The starting design was an 81-residue minibinder modelled against a pyridoxamine 5'-phosphate oxidase N-terminal domain-containing protein from the Terrabacteria group.

Target sequence: MLTEVFFACLQHDGIVSVATTSADGEPHIANTWNKYLIVTEDEKILIPCYGFRKTERNAEACPHLAVTLGSHEVEGHRGMGTGFLLTGTAEFRKDGELFDRMKAKCPFANRVLIFTPDSCKQTL

Starting binder sequence: SFDFESLSEEQRKEIFDLLEKLGLPPEPEEKYESDDSGIPSVIYVFKGKDPETGKPIYLLLTIMIDEKGKINSNILIFRKS

In silico complex, binder last:
Amino acid sequence: MLTEVFFACLQHDGIVSVATTSADGEPHIANTWNKYLIVTEDEKILIPCYGFRKTERNAEACPHLAVTLGSHEVEGHRGMGTGFLLTGTAEFRKDGELFDRMKAKCPFANRVLIFTPDSCKQTL
Amino acid sequence: SFDFESLSEEQRKEIFDLLEKLGLPPEPEEKYESDDSGIPSVIYVFKGKDPETGKPIYLLLTIMIDEKGKINSNILIFRKS
Repeated sequence: MLTEVFFACLQHDGIVSVATTSADGEPHIANTWNKYLIVTEDEKILIPCYGFRKTERNAEACPHLAVTLGSHEVEGHRGMGTGFLLTGTAEFRKDGELFDRMKAKCPFANRVLIFTPDSCKQTL
Repeated sequence: SFDFESLSEEQRKEIFDLLEKLGLPPEPEEKYESDDSGIPSVIYVFKGKDPETGKPIYLLLTIMIDEKGKINSNILIFRKS
């Protein structure tokens, strides 16, 4: 599901946006950086959380959410710059193997967002 | 502080071109700040209607500053079902 172009984006600085929907249907965005992500062998995406409290509350109400990321330095369909829209489900953990792995990379984390994508679309 | 005017002229043009392609107005409906992640960002929300479905469509523009002081932006297009 995750392509060579997707992984190329993660080699560069960029914004990772986590998009959730509130119970009444309003979008909410919480943002972090490409450099904080860990992609597991089974293609889960680990995001370190220090806050993300509203995101977590929204995910409890509407568990299917979106993640976007990209790079201006990776060639896309229409020239330089590309990005990806992923949809999937999220789990927040404060312990366990994936949290320990996240904590080792990002000591500031008090939880890990474990995102399991079910769709990955290149947007440019 | 950082905002839409902090973007380069080229970045702003790309955003206006995208808004035009989507049929969205050039003025944002909302502007707000978010630090839900612990990282400050400014979000602009552009609202319109999807021409194919007539349902709401949103373009969310996120602006952040990295530790090197560089302005970064990202765009998410969100459609209500």

All structures and outcomes here were predicted computationally, and none was tested by experiment.

The binder lay with its third and fourth strands across the target's sheet. Binder L60 rested on target I29, while binder T62, M64, N72 and N74 covered a patch around target I15, N31 and W33. Alongside, a binder loop placed D36 against the target backbone from F52 to T55. Each trial made one replacement in the incumbent, meaning the best design up to that point.

In trial 1, the mutant with L to E at position 60 was predicted to bind less avidly than the incumbent. The leucine, on the binder's third strand, had packed against target I29, and with glutamate the binder could not be placed reliably. Putting a charge against a hydrophobic side chain was the likely problem, and leucine stayed.

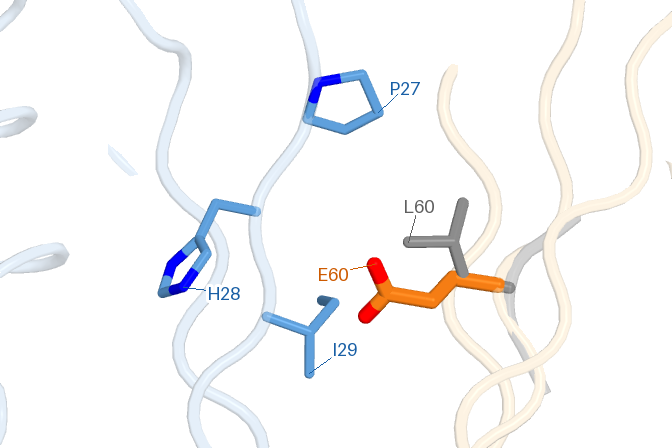
L to E at position 60, laid onto the earlier pose, with the old side chain gray, the new one orange and target P27, H28 and I29 blue. Dashes in these pictures mark polar contacts in a single prediction; the discussion ignores those that don't recur across predictions.

In trial 2, K to R at position 80 seemed to leave modelled complex formation unaffected. Neither basic side chain made a lasting contact with the target from this loop at the binder's C-terminal end, so the incumbent stood.

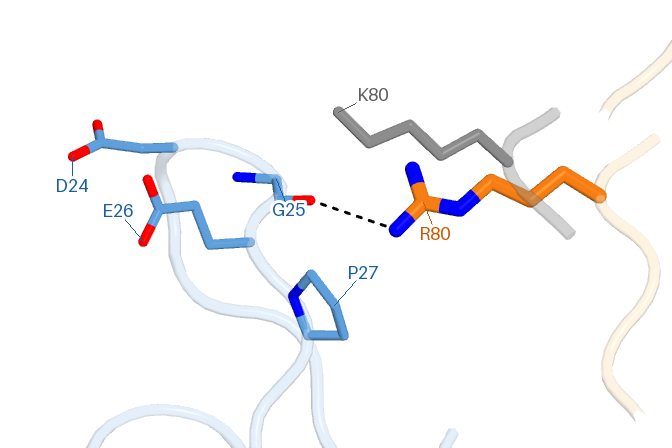
K to R at position 80, with target D24, G25, E26 and P27.

Trial 3, I to V at position 43, gave a prediction of unchanged binding. On the second strand, isoleucine had only grazed target N31, whereas valine settled against target I29. Both are branched hydrophobic residues, and the new contact brought no evident benefit, so isoleucine remained.

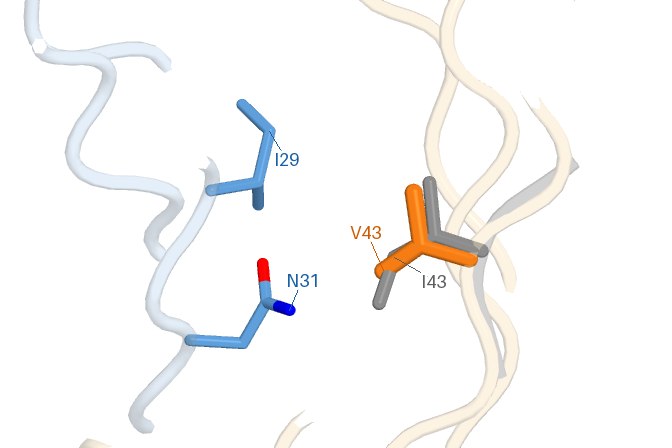
I to V at position 43, with target I29 and N31.

Trial 4 set E to W at position 67 against the incumbent, and predicted binding was a tie. The loop glutamate had formed a salt bridge with target K35, while tryptophan lay against target D13, W33 and K35. The added packing may have offset the lost charge pair, or neither may have mattered much. The replacement was not kept.

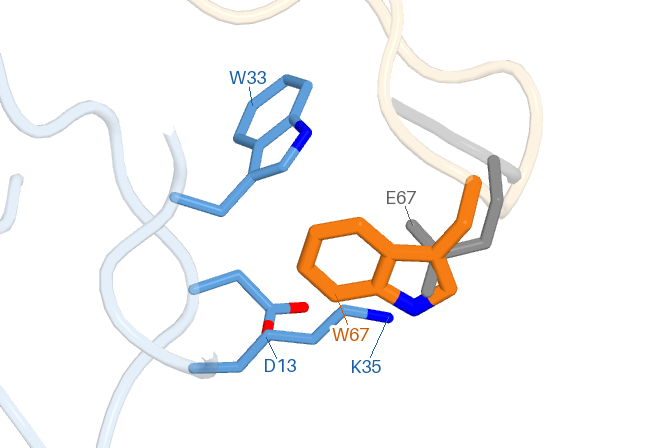
E to W at position 67, with target D13, W33 and K35.

In trial 5, K to I at position 80 was computed to be binding-neutral. Isoleucine found no consistent partner on the target, just as lysine and arginine had not. The position seemed indifferent to the loss of charge, and lysine stayed.

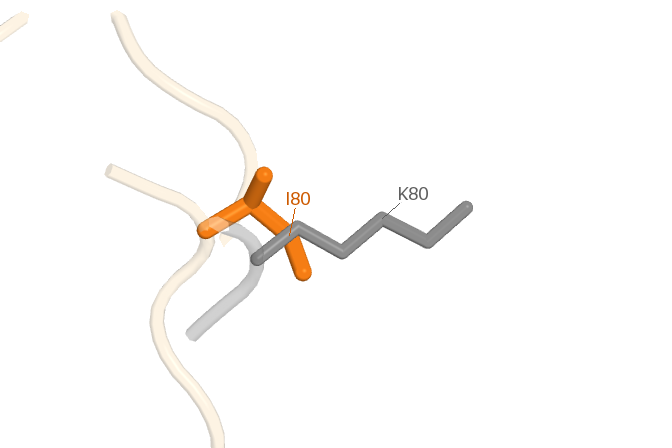
K to I at position 80, with the old binder laid onto the new pose and no target residue near enough to draw.

Trial 6 made M to S at position 64, a mutant expected to bind less avidly than the incumbent. From the third strand, methionine had reached target I15, N31 and W33, and the serine variant yielded no trustworthy arrangement of the complex. A short polar side chain probably could not cover the surface spanned by the long, flexible methionine, which was retained.

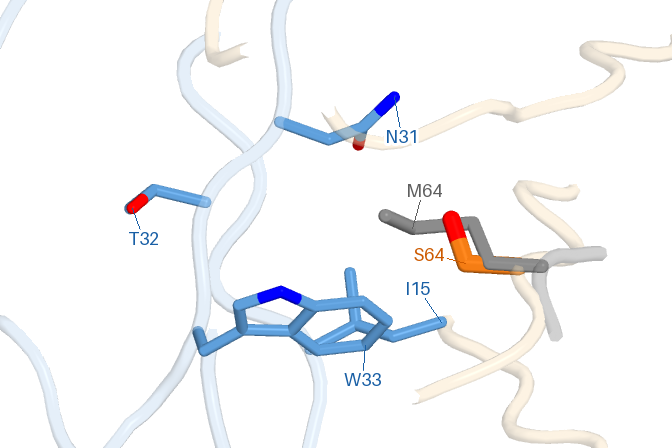
M to S at position 64, with target I15, N31, T32 and W33.

In trial 7, L to F at position 60 seemed to favor modelled complex formation by a wide margin. Leucine had contacted target I29 alone, whereas phenylalanine reached both I29 and P27. Together with the glutamate result, this suggested a patch that rewarded broad hydrophobic cover.

Other contacts shifted too. Binder D36 gained a backbone hydrogen bond with target G51, and binder S37 and I39 came against target T32 and Y36, respectively. Binder K21 no longer sat near the like charge of target R78, although binder S34 lost its hydrogen bond to the target I29 backbone and binder D36 left target H28. This variant became the incumbent.

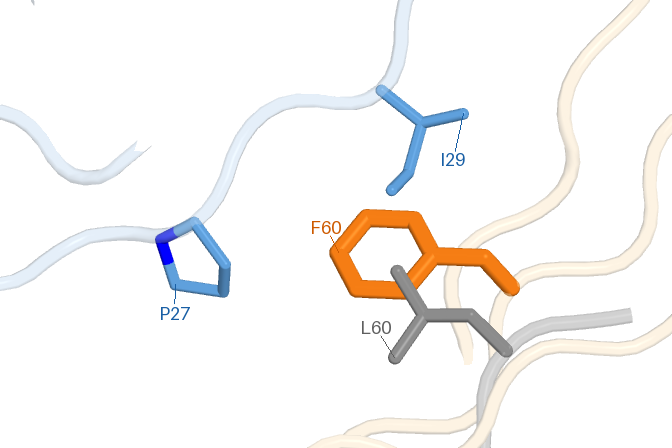
L to F at position 60, with target P27 and I29.

The calculation for trial 8, T to S at position 62, suggested unchanged binding. Threonine on the third strand had packed against target I15 and N31. Serine hydrogen-bonded to that asparagine instead, and binder K47 gained a salt bridge with target E26. Polar contacts may have made up for the missing methyl group, but threonine stayed.

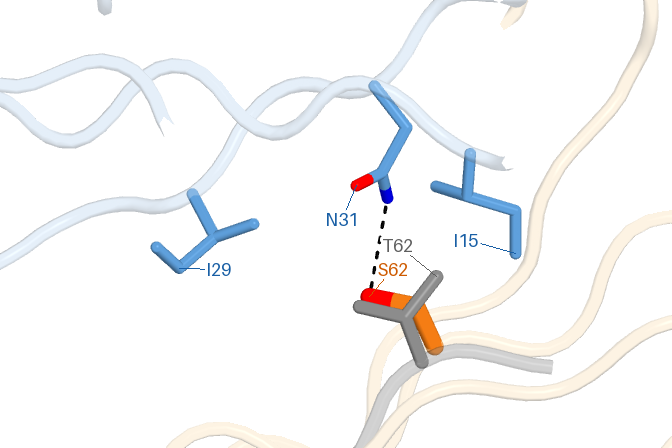
T to S at position 62, with target I15, I29 and N31.

Trial 9, F to L at position 78, drew level with the incumbent in predicted binding. The ring on the fourth strand had rested on target P27, while leucine only brushed target A19 and P27. The aromatic contact appeared dispensable here, though with nothing gained the incumbent stood.

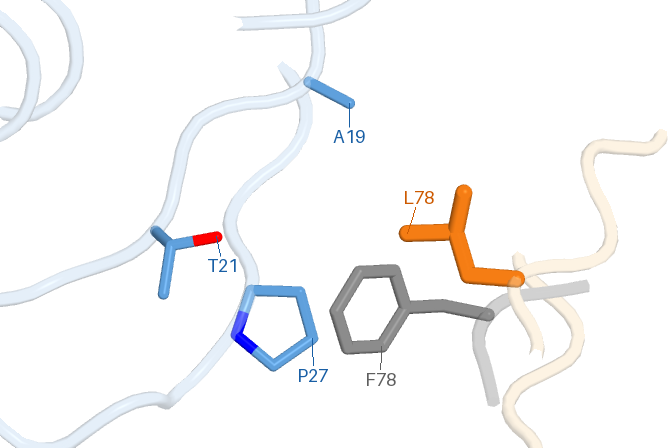
F to L at position 78, with target A19, T21 and P27.

In trial 10, E to Q at position 67 was neutral for predicted binding and was not adopted. The salt bridge with target K35 became a hydrogen bond to the same lysine. Since tryptophan had also been tolerated, a negative charge seemed unnecessary at this loop position.

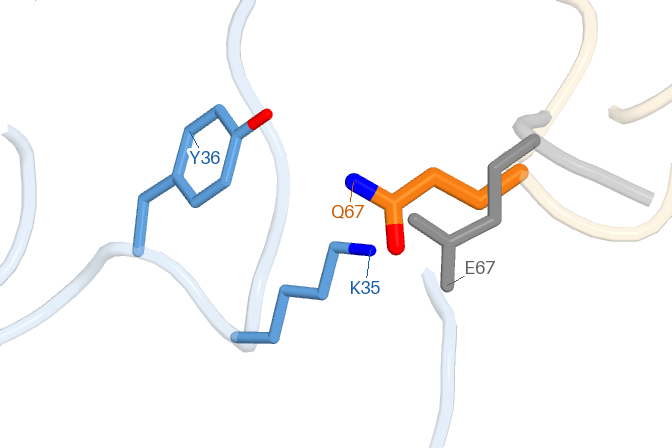
E to Q at position 67, with target K35 and Y36.

The trial 11 mutant, Y to M at position 58, was predicted to hold the target less tightly than the incumbent. Tyrosine on the third strand had hydrogen-bonded to target E26 and packed against target P27, and methionine kept only the packing. The binder loop also gave up its contacts from trial 7 with target G51, T32 and Y36, as binder D36 engaged target H28 and the backbone of R53 and K54. The missing hydroxyl was a plausible cause, though the loop shift may have contributed. Tyrosine was retained.

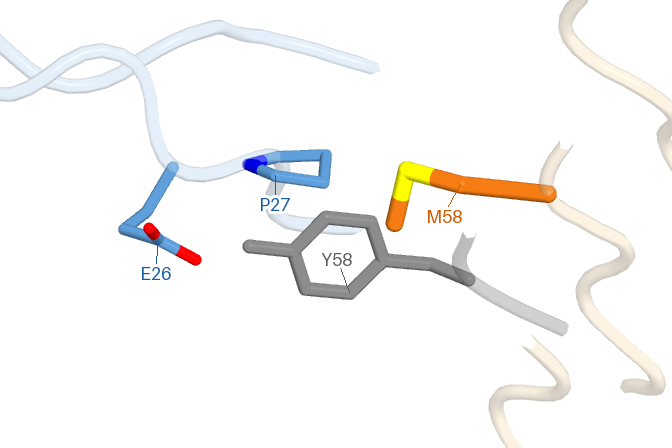
Y to M at position 58, with target E26 and P27.

In trial 12, F to V at position 78 appeared to leave computed complex formation as it was. Valine made only glancing contact with target P27, where phenylalanine had packed. As with leucine, a smaller hydrophobic residue seemed sufficient, and the incumbent was unchanged.

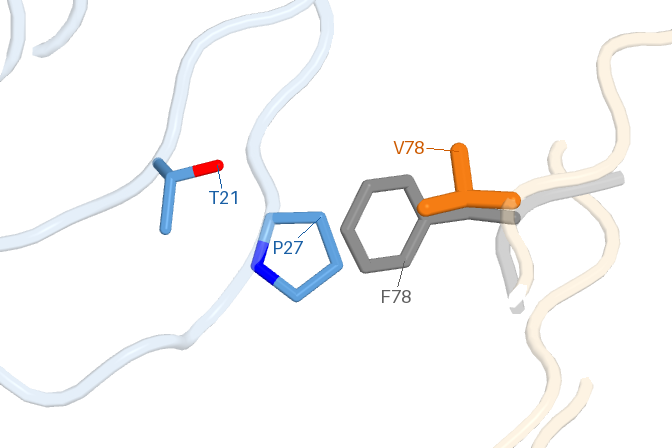
F to V at position 78, with target T21 and P27.

The prediction for trial 13, K to Y at position 47, pointed to much poorer binding. Lysine on the second strand had been only marginally in contact with target E26, and tyrosine had no persistent partner. The binder loop again lost its contacts with target G51, T32 and Y36, while binder D36 bonded to target H28 and the R53 backbone. A positive charge near target E26 may have been useful, but the contacts did not explain so large a drop. Lysine stayed.

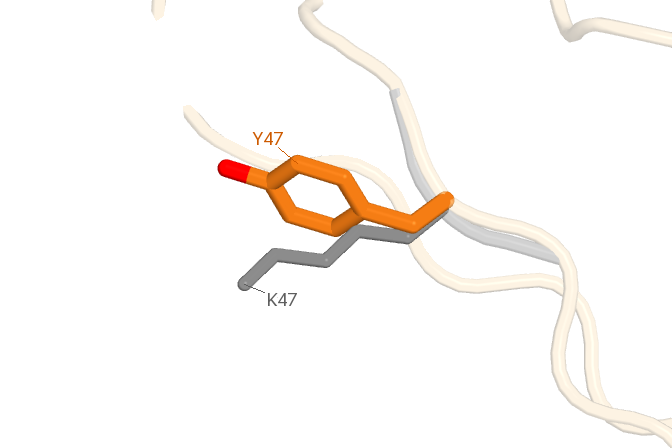
K to Y at position 47, with the old binder laid onto the new pose and no target residue within drawing range.

Trial 14 compared I to T at position 43 with the incumbent, and predicted binding came out even. Both side chains just skimmed target N31. With valine also tolerated, this looked like a peripheral site that accepted a modest change in size or polarity, and isoleucine remained.

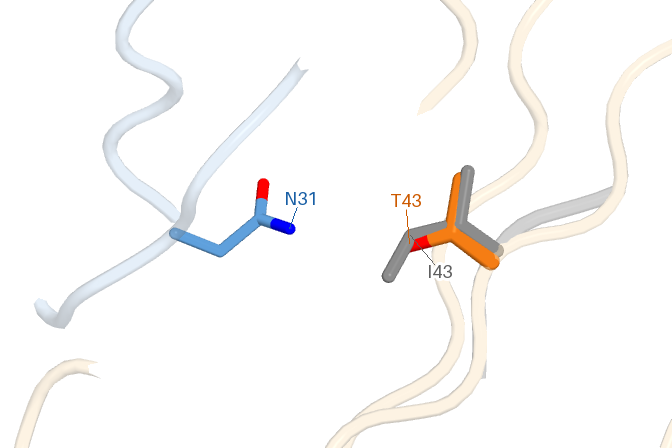
I to T at position 43, with target N31.

In trial 15, N to V at position 74 neither helped nor hindered modelled binding. Valine preserved this fourth-strand position's packing against target I15 but dropped the asparagine's hydrogen bond to target S17. Elsewhere, binder K47 and Y58 gained contacts with target E26, and binder F60 with target H28, which may have compensated. The replacement was not carried forward.

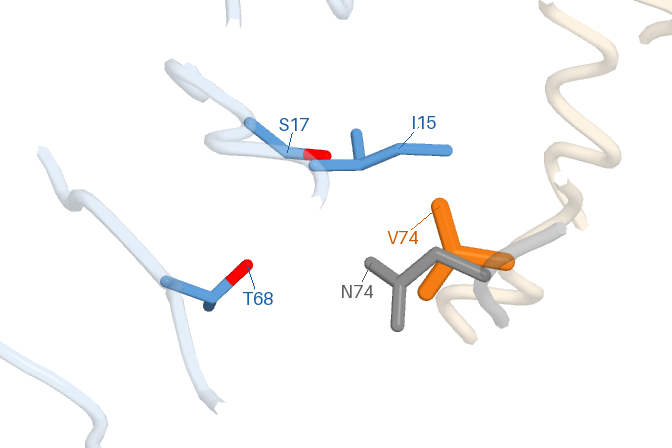
N to V at position 74, with target I15, S17 and T68.

The trial 16 mutant, D to S at position 66, was expected to bind just as the incumbent did. Serine kept the third strand's contact with target W33 and removed a negative charge close to target D13. Relieving that repulsion apparently counted for little, so aspartate stayed.

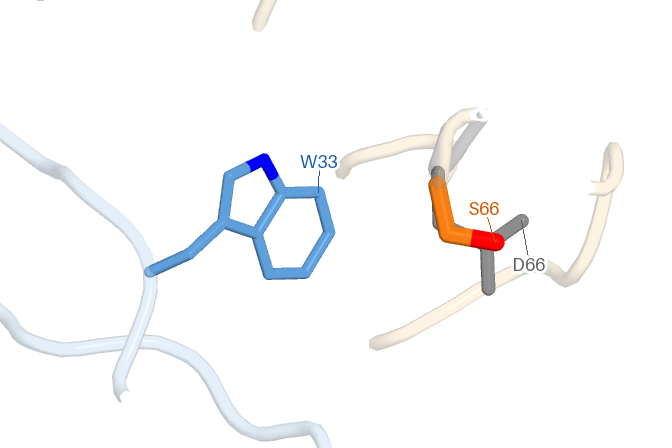
D to S at position 66, with target W33.

In trial 17, I to H at position 39 seemed to favor complex formation in the prediction. The loop isoleucine had leaned on target W33 and Y36, whereas histidine both packed against Y36 and hydrogen-bonded to it. A polar ring can offer a tyrosine a flat surface and a bonding partner together, which probably helped. Binder K47 also gained a salt bridge with target E26, while binder N74 lost its bond to target S17. The variant, carrying F60 and H39, became the incumbent.

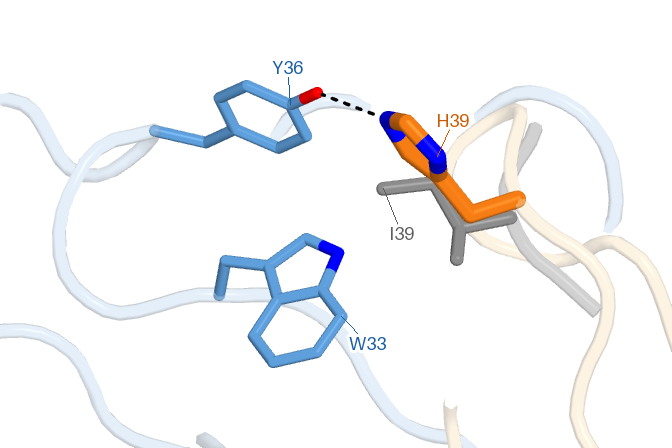
I to H at position 39, with target W33 and Y36.

Modelling trial 18, G to D at position 38, suggested better binding. The loop glycine had scarcely reached target Y50 and F108. Aspartate hydrogen-bonded to the backbone of target Y50 and G51 and packed against target Y50 and F52. A carboxylate suits exposed backbone NH groups, so it likely gave the loop another anchor.

Nearby, binder D36 gained packing and a hydrogen bond with target H28, plus a backbone bond with target F52. Binder Y32 lost its contacts with target H28 and I29, and binder D35 left target Y50. The replacement was kept.

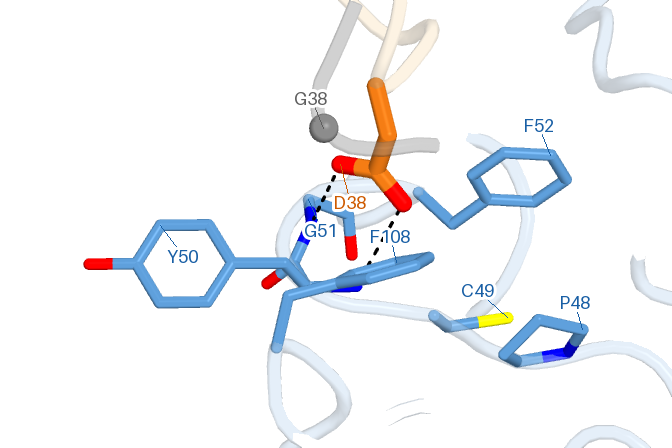
G to D at position 38, with target P48, C49, Y50, G51, F52 and F108.

The best design overall combined D38, H39 and F60. It ranked far above the start in predicted binding, and its interface was modelled with confidence.

Final binder sequence: SFDFESLSEEQRKEIFDLLEKLGLPPEPEEKYESDDSDHPSVIYVFKGKDPETGKPIYLFLTIMIDEKGKINSNILIFRKS

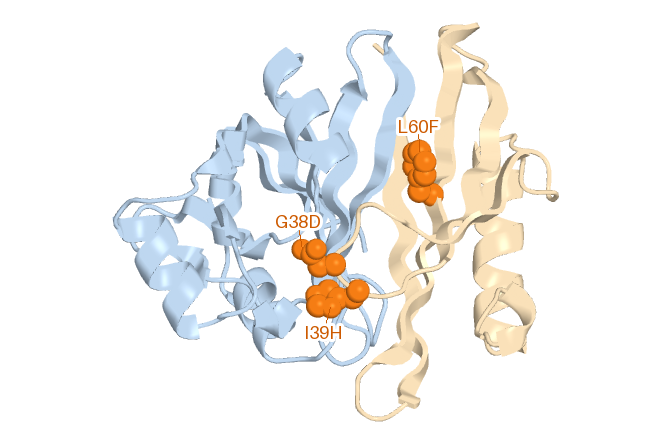
The whole final complex, with the target pale blue, the binder pale orange and the side chains that differ from the start as orange spheres.

For this target, the predictions favored hydrophobic cover from the binder's strands next to a polar loop. On the strands, that meant an aromatic ring at position 60 over target P27 and I29, and a long nonpolar side chain at 64 over target I15 and W33. Near target E26, they preferred a hydrogen-bonding tyrosine at binder position 58 and lysine at 47. In the loop, they favored aspartate at 38 against the target Y50 and G51 backbone, and histidine at 39 beside target Y36, although in the final model the histidine packed against target T32, W33 and Y36 without the hydrogen bond. Binder D36 was closely engaged too, but was never varied.

Binder positions 43, 62, 66, 67, 74, 78 and 80 tolerated the replacements tried without improving. The changes to avoid, as far as the predictions went, were an acidic residue at 60, a small polar one at 64, methionine in place of the tyrosine at 58, and tyrosine in place of the lysine at 47.